A nanobody against an HPt domain-containing protein

Our starting design is a nanobody of 126 residues, which rests its CDR2 and CDR3 loops against the helices of an HPt domain-containing protein from Exiguobacterium. Every complex we look at is a computed model, and every binding outcome is a prediction drawn from those models.

The target sequence: MPFFNEKKLAELRLIAGGDDVFLQKIGETYIAQFDRKFPELKEAVEAKDAEQTEKLAHLLKGASYSVAADDLADDFELLEKEAETGSVENAAGVLTRIEDCMTGFRKTWLNVFLEKKQ

The starting nanobody: QVQLQESGGGLVQPGSSLRLSCAASGFTFDSYDMHWVRQAPGKGPEWVSIIVGSLGVTNYATSVKGRFSISRDNPSKTLYLQMNSLRPEDSAVYYCARSPTLIVSGPGILSLLDYRGQGTQVTVSS

Co-folded model of the target and the binder:
Amino acid sequence: MPFFNEKKLAELRLIAGGDDVFLQKIGETYIAQFDRKFPELKEAVEAKDAEQTEKLAHLLKGASYSVAADDLADDFELLEKEAETGSVENAAGVLTRIEDCMTGFRKTWLNVFLEKKQ
Amino acid sequence: QVQLQESGGGLVQPGSSLRLSCAASGFTFDSYDMHWVRQAPGKGPEWVSIIVGSLGVTNYATSVKGRFSISRDNPSKTLYLQMNSLRPEDSAVYYCARSPTLIVSGPGILSLLDYRGQGTQVTVSS
Repeated sequence: MPFFNEKKLAELRLIAGGDDVFLQKIGETYIAQFDRKFPELKEAVEAKDAEQTEKLAHLLKGASYSVAADDLADDFELLEKEAETGSVENAAGVLTRIEDCMTGFRKTWLNVFLEKKQ
Repeated sequence: QVQLQESGGGLVQPGSSLRLSCAASGFTFDSYDMHWVRQAPGKGPEWVSIIVGSLGVTNYATSVKGRFSISRDNPSKTLYLQMNSLRPEDSAVYYCARSPTLIVSGPGILSLLDYRGQGTQVTVSS
């Protein structure tokens, strides 16, 4: 049930010193990278390519921490750790949870910045 | 062991450009936010710029925005600062520094930097 939330976003704003233009750039860049790389990760899991799964999971884990999406980052870490052993057997369920979390992230992130434009 | 080594400083005239480099080793370069910080004689350190981890998003102190550009080359583990339209008040020792992957900019970042180099001197004088 843990998703990116408004409390995490408020913490990020405090750390960023209230620079909403910078935060917006970070969120937009993250969403674009997720949209580009997550399909590659799904394809690697389907192909049982543990090496590629580990690399892409590691990348998306780091990107998720950069936007305070810790729940997403934790799920990418699970994928990375399993793939490090050479296995992707449990990855499909984790990928589904990531998609659900990312749906929530997009909604929360975009709503915040649409409201700020007013 | 973490090492950061700056180079490219020098004595230049106002309005000139300089490009600073920072060679990094001993850590996973792409996993860290990288920064430039400067310190003029008798003054406290001043944060200059950040480039965020693998996302590559940048931000700058208002005193240098529009004149300075930060970049990184992750394969070569090198951080850069392009400094254009240099002014005498830009004279300082410039340090590259790292922080964990967190979105931090402005003065508060100084407490989060865990390593910095020995610095490179930039002197802007006529």

Residues are numbered sequentially along each chain, without an antibody scheme. In CDR2, the binder's Val52, Leu55 and Val57 cover a patch formed by target Phe22, Lys25, Ile26, Thr29, Ala63 and Ser66. The backbone of binder Thr58 hydrogen-bonds to target Lys25, and binder Asn59 to target Asp19. From CDR3, Ile103 joins the same patch and Val104 leans on target Ile15. Each variant is built on the best design so far, the baseline, and compared with it.

We begin with L55V and T101L together. Binder Leu55 lies against target Thr29, Ala63 and Ser66, while Thr101 in CDR3 only grazes target Tyr65 and Ser66. Predicted binding is far weaker, and we keep the starting design. The variant cannot be placed reliably on the target, and this pair alone does not tell us which change is responsible.

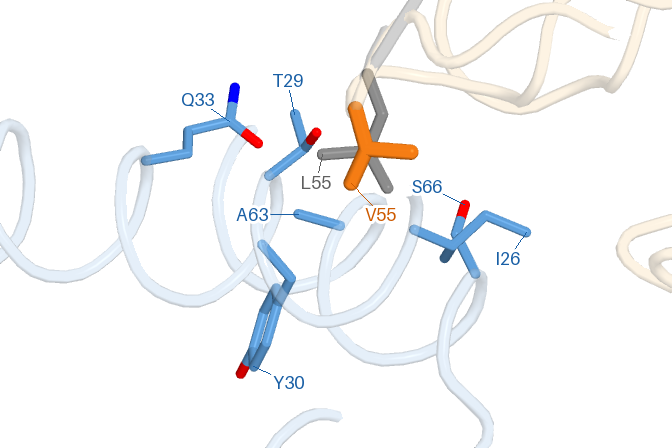
L55V near target Thr29, Ala63 and Ser66, with the old side chain gray, the new one orange and the target's residues blue. Dashes in these pictures mark polar contacts in a single prediction; some don't hold up in repeat predictions, and the text doesn't count them.

Next comes T101L alone, replacing the threonine that skims target Tyr65 and Ser66. It is predicted to be harmless but brings no gain, so the baseline stands. The leucine brushes those residues and target Lys8, while binder Leu55 loses touch with target Thr29. This points to L55V as the cause of the earlier loss, perhaps because valine has too little reach.

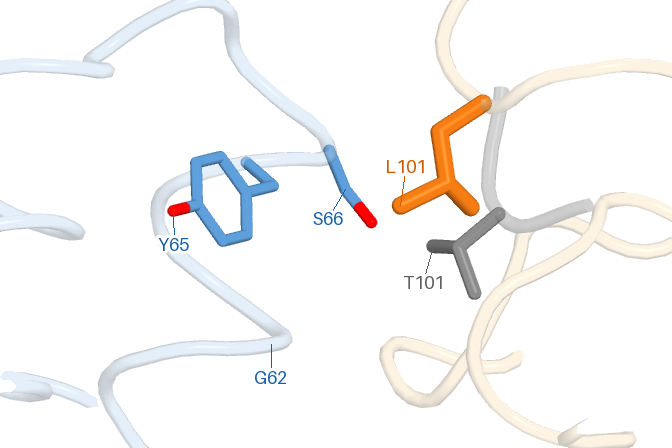
T101L beside target Gly62, Tyr65 and Ser66.

I103P replaces the CDR3 isoleucine that rests on target Phe22, Ile26 and Ser66. The variant is predicted to bind better and becomes the baseline. The proline sits somewhere quite different, lightly touching target Lys8 and Glu11. Such faint contacts do not explain the gain, although proline restricts the backbone and may favor another arrangement of the loop.

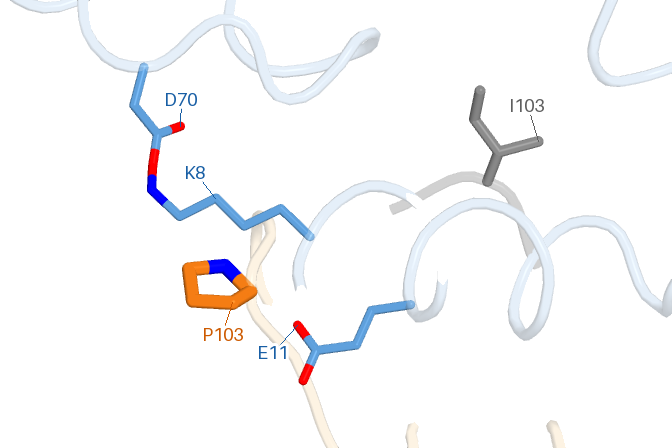
I103P, with the old binder laid onto the new pose, near target Lys8, Glu11 and Asp70.

Now we combine D30E and G108S. Asp30 in CDR1 hydrogen-bonds to target His58, and Gly108 in CDR3 has no lasting contact. Predicted affinity rises, and both changes carry forward. Binder Glu30 has no steady partner, and Ser108 just reaches target Leu14. Elsewhere, binder Asp33 gains a salt bridge to target Lys8 while approaching the like charge of Glu11, binder Asn59 gains a hydrogen bond to the backbone of target Ile15, and binder Leu102 leaves target Leu12. The benefit may lie in this resettling, but we cannot assign it to either change.

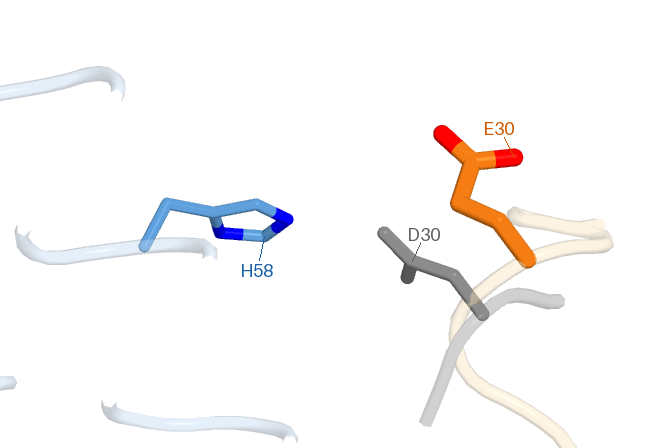
D30E beside target His58.

In this baseline, binder Pro103 sits against target Lys7 and Lys8, and we try P103T. The change is predicted to be harmful, so proline stays. Threonine keeps only a glancing contact with Lys7, which suggests that the ring supplies useful packing, a useful loop shape, or both.

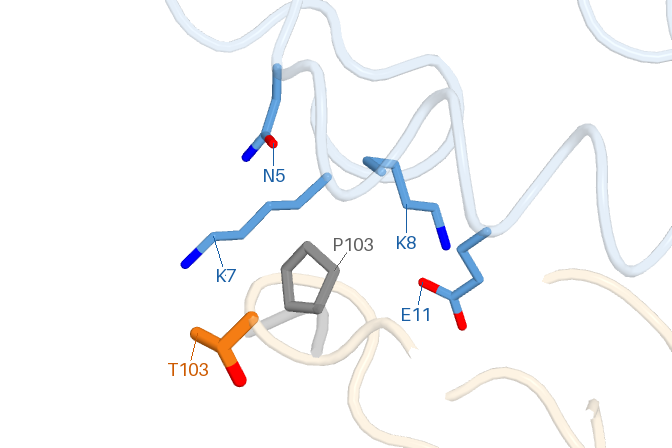
P103T among target Asn5, Lys7, Lys8 and Glu11.

L55N puts an amide in place of the binder leucine, which now contacts target Thr29, Tyr30, Ala63 and Ser66. Predicted affinity falls sharply, and the variant is dropped. No dependable pose emerges. Asparagine is close to leucine in size, so its polarity is the likely problem on this partly hydrophobic surface.

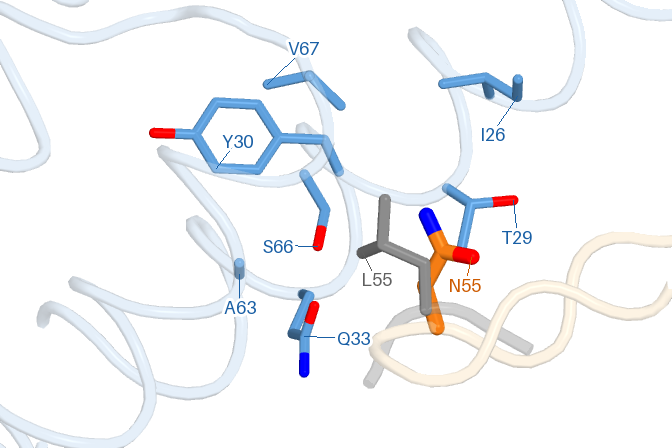
L55N with target Thr29, Tyr30, Ala63 and Ser66.

Nearby, V57Q alters the binder valine that covers target Phe22, Lys25, Ile26 and Thr29. This variant is predicted to bind far worse, and we retain valine. Glutamine keeps the other partners but loses Thr29. Binder Leu55 picks up target Ile26, while a salt bridge from framework Lys65 to target Asp19 disappears. A long polar side chain probably fits poorly where a compact hydrophobic one sat.

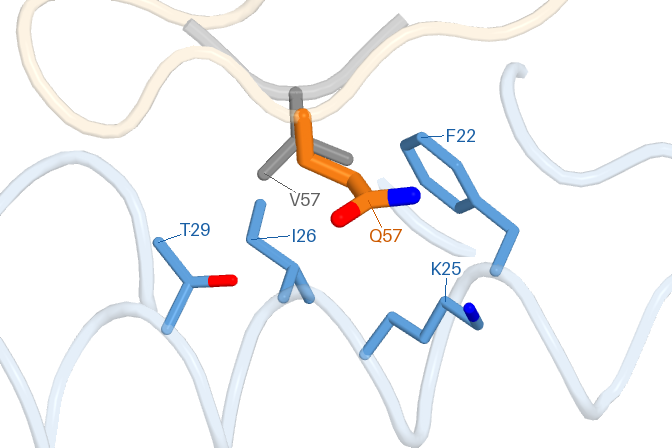
V57Q against target Phe22, Lys25, Ile26 and Thr29.

With S54F, we exchange a CDR2 serine that hydrogen-bonds to the backbone of target Ala63. Predicted binding is stronger, giving us a new baseline. The phenylalanine lies across target His58, Leu59, Gly62 and Ala63, and its backbone hydrogen-bonds to target Gln33. Binder Leu55 also gains contact with target Ile26. Glycine and alanine leave a shallow spot on a helix, and the ring plausibly fills it.

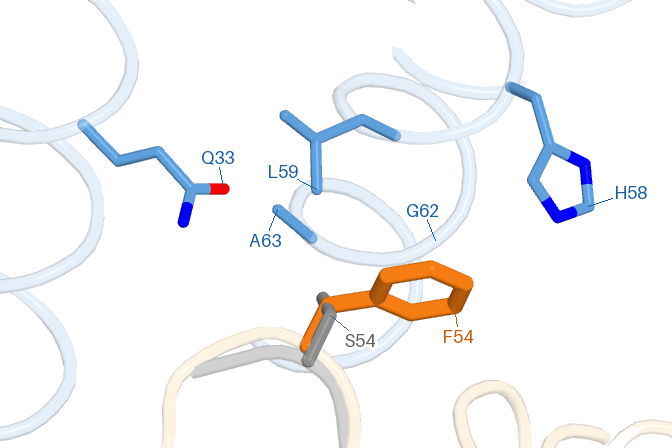
S54F with target Gln33, His58, Leu59, Gly62 and Ala63.

The next change is L55K, at the binder leucine surrounded by target Ile26, Thr29, Tyr30, Ala63 and Ser66. It is predicted to be very harmful and is set aside. The model finds no convincing placement, possibly because the lysine's charge would be buried without an acidic partner.

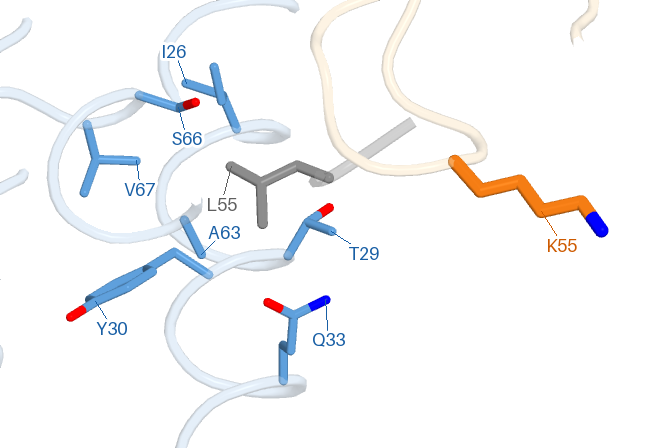
L55K, with the variant laid onto the earlier design's pose, near target Ile26, Thr29, Tyr30, Ala63 and Ser66.

In CDR1, D33S replaces the aspartate that pairs with target Lys8 and sits near the negative charge of target Glu11. Predicted binding is much weaker, so aspartate remains. Serine finds no steady contact. The binder also loses the hydrogen bonds from Phe54 to target Gln33 and from Asn59 to target Ile15, along with the packing of Pro103 against target Lys7. The salt bridge appears to outweigh the nearby repulsion and may help position the whole binder.

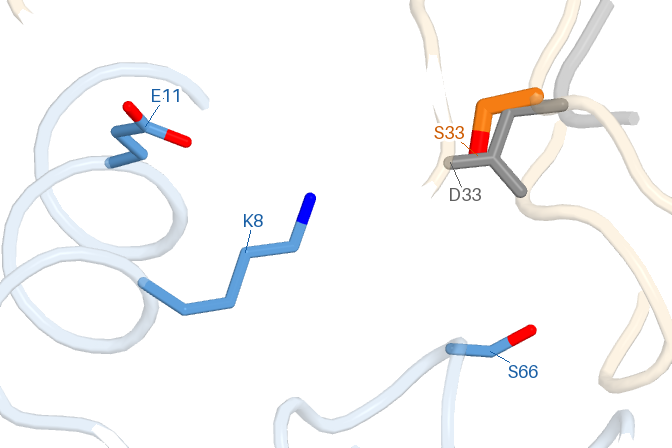
D33S near target Lys8, Glu11 and Ser66.

F54G puts glycine where the binder's ring meets target His58, Leu59, Gly62 and Ala63. Predicted affinity falls, and we keep phenylalanine. Glycine only skims target Gln33, Gly62, Ala63 and Ser66. With both serine and glycine faring worse, the surface covered by the ring seems to be what counts.

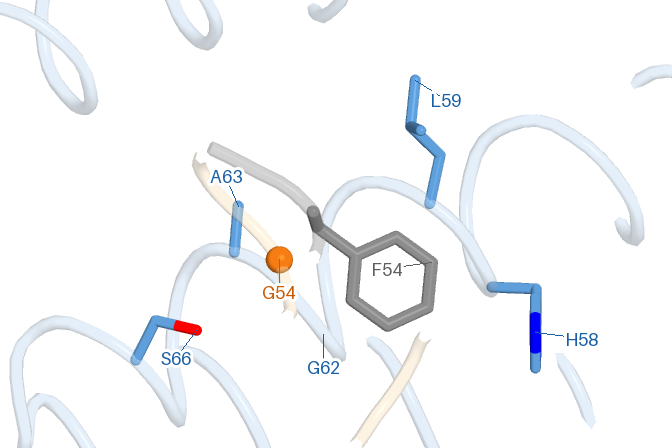
F54G beside target His58, Leu59, Gly62 and Ala63.

We then pair E30D with S108N. Binder Glu30 grazes target His58, and binder Ser108 grazes target Leu14. Predicted binding is essentially unchanged, and the baseline holds. Asp30 makes no lasting contact, and Asn108 touches Leu14 as lightly as serine does. Both positions seem peripheral enough to accept these modest substitutions.

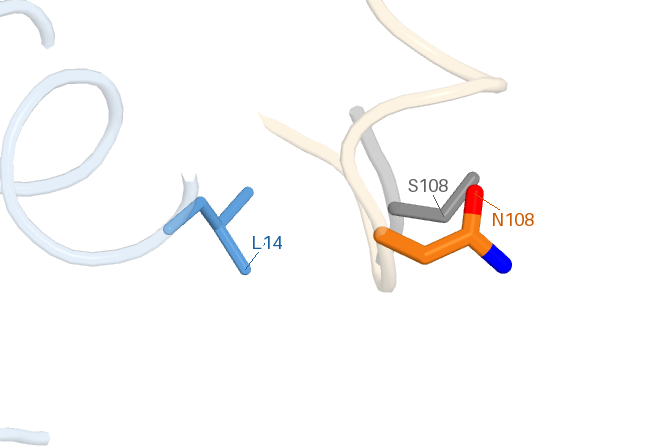
S108N beside target Leu14.

P107W changes a CDR3 proline that is also in faint contact with target Leu14. The variant is predicted to bind worse and is not kept. For all its bulk, tryptophan makes the same faint contact. The contacts leave this loss unexplained, though the proline may help shape the loop.

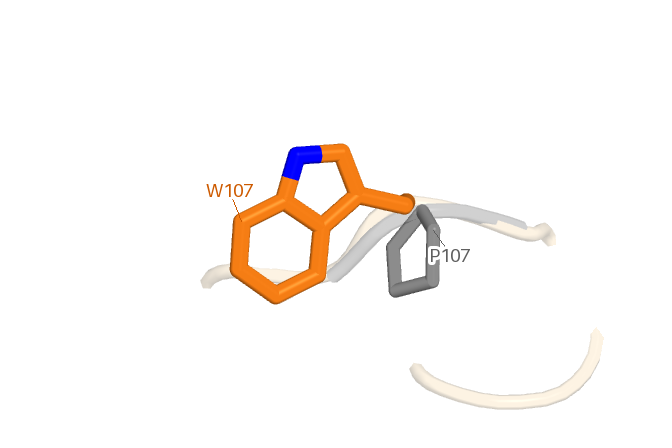
P107W, with no target residue close enough to be drawn.

L55Y brings an aromatic ring to the binder position facing target Ile26, Thr29, Tyr30, Ala63 and Ser66. Predicted affinity falls steeply, so leucine stays. There is no trustworthy pose to inspect, but tyrosine may simply be too large. Taken with valine, asparagine and lysine, it suggests a site that selects for both shape and hydrophobicity.

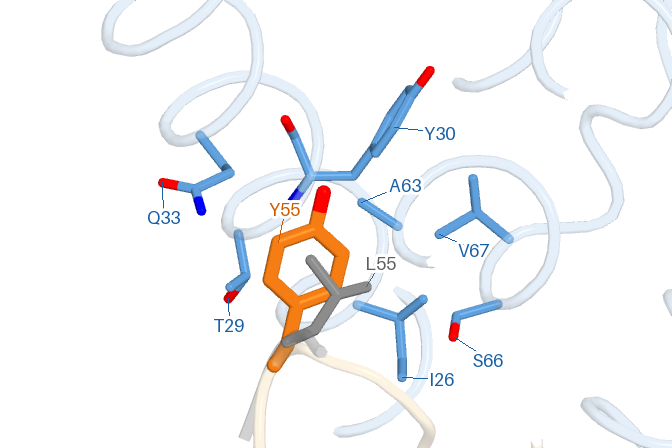
L55Y among target Ile26, Thr29, Tyr30, Ala63 and Ser66.

Consider N59I, at the CDR2 asparagine that hydrogen-bonds to the backbone of target Ile15 and rests on target Phe22. The change is predicted to be strongly harmful, and we leave it behind. Isoleucine touches both residues, but its side chain cannot make the hydrogen bond. Binder Lys65 also loses its salt bridge to target Asp19, and binder Ile109 comes off target Leu14. Hydrophobic contact apparently cannot replace this directional bond.

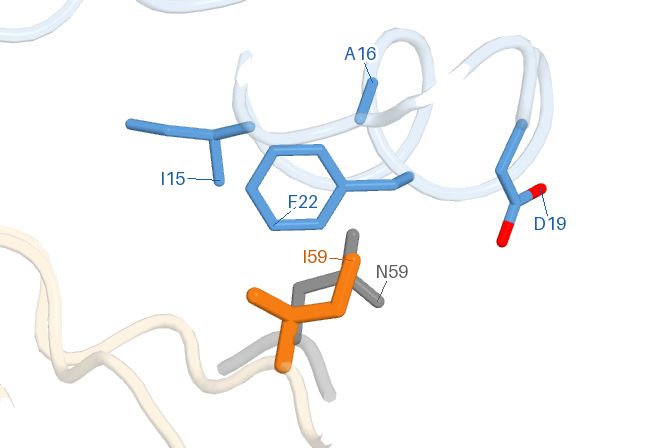
N59I with target Ile15, Ala16, Asp19 and Phe22.

S99Q lengthens a CDR3 serine that has no steady contact with the target. It is predicted to be helpful, and we adopt it. Glutamine hydrogen-bonds to target Glu11, the backbone of binder Val104 now does so too, and binder Asp33 no longer sits close to that like charge. The extra reach probably turns an awkward acidic neighbor into a partner.

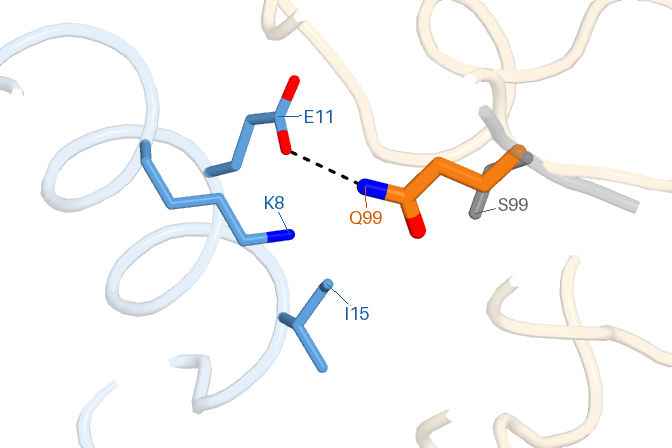
S99Q near target Lys8, Glu11 and Ile15.

That variant is the best design overall. It carries D30E, S54F, S99Q, I103P and G108S, its interface is modeled with confidence, and it is predicted to bind far better than the starting nanobody.

The final sequence: QVQLQESGGGLVQPGSSLRLSCAASGFTFESYDMHWVRQAPGKGPEWVSIIVGFLGVTNYATSVKGRFSISRDNPSKTLYLQMNSLRPEDSAVYYCARQPTLPVSGPSILSLLDYRGQGTQVTVSS

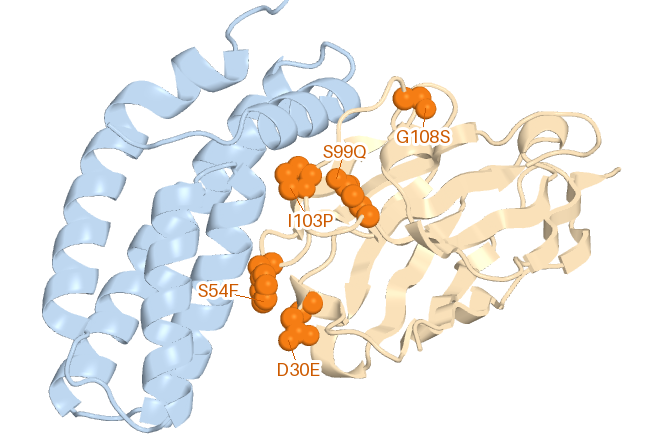
The whole final complex, with the target pale blue, the binder pale orange and the side chains that differ from the start as orange spheres.

So what does this target want from a binder? The predictions favor a hydrophobic core in CDR2: leucine at 55 against target Ile26, Thr29, Tyr30, Ala63 and Ser66, a compact valine at 57 beside target Phe22, and phenylalanine at 54 over target Gly62 and Ala63. Around that core they favor specific polar partners, with binder Asp33 for target Lys8, binder Asn59 for the backbone of target Ile15, and binder Gln99 for target Glu11. In CDR3 they prefer proline at 103 and 107, while Ile109 and Leu112, which no variant tests, cover target Leu14 and Ile15.

Binder positions 30, 101 and 108 look more forgiving. The changes the predictions warn against are a shorter, polar, charged or bulky aromatic residue at 55, a long polar one at 57, removal of the ring at 54, and giving up the salt bridge at 33 or the hydrogen bond at 59.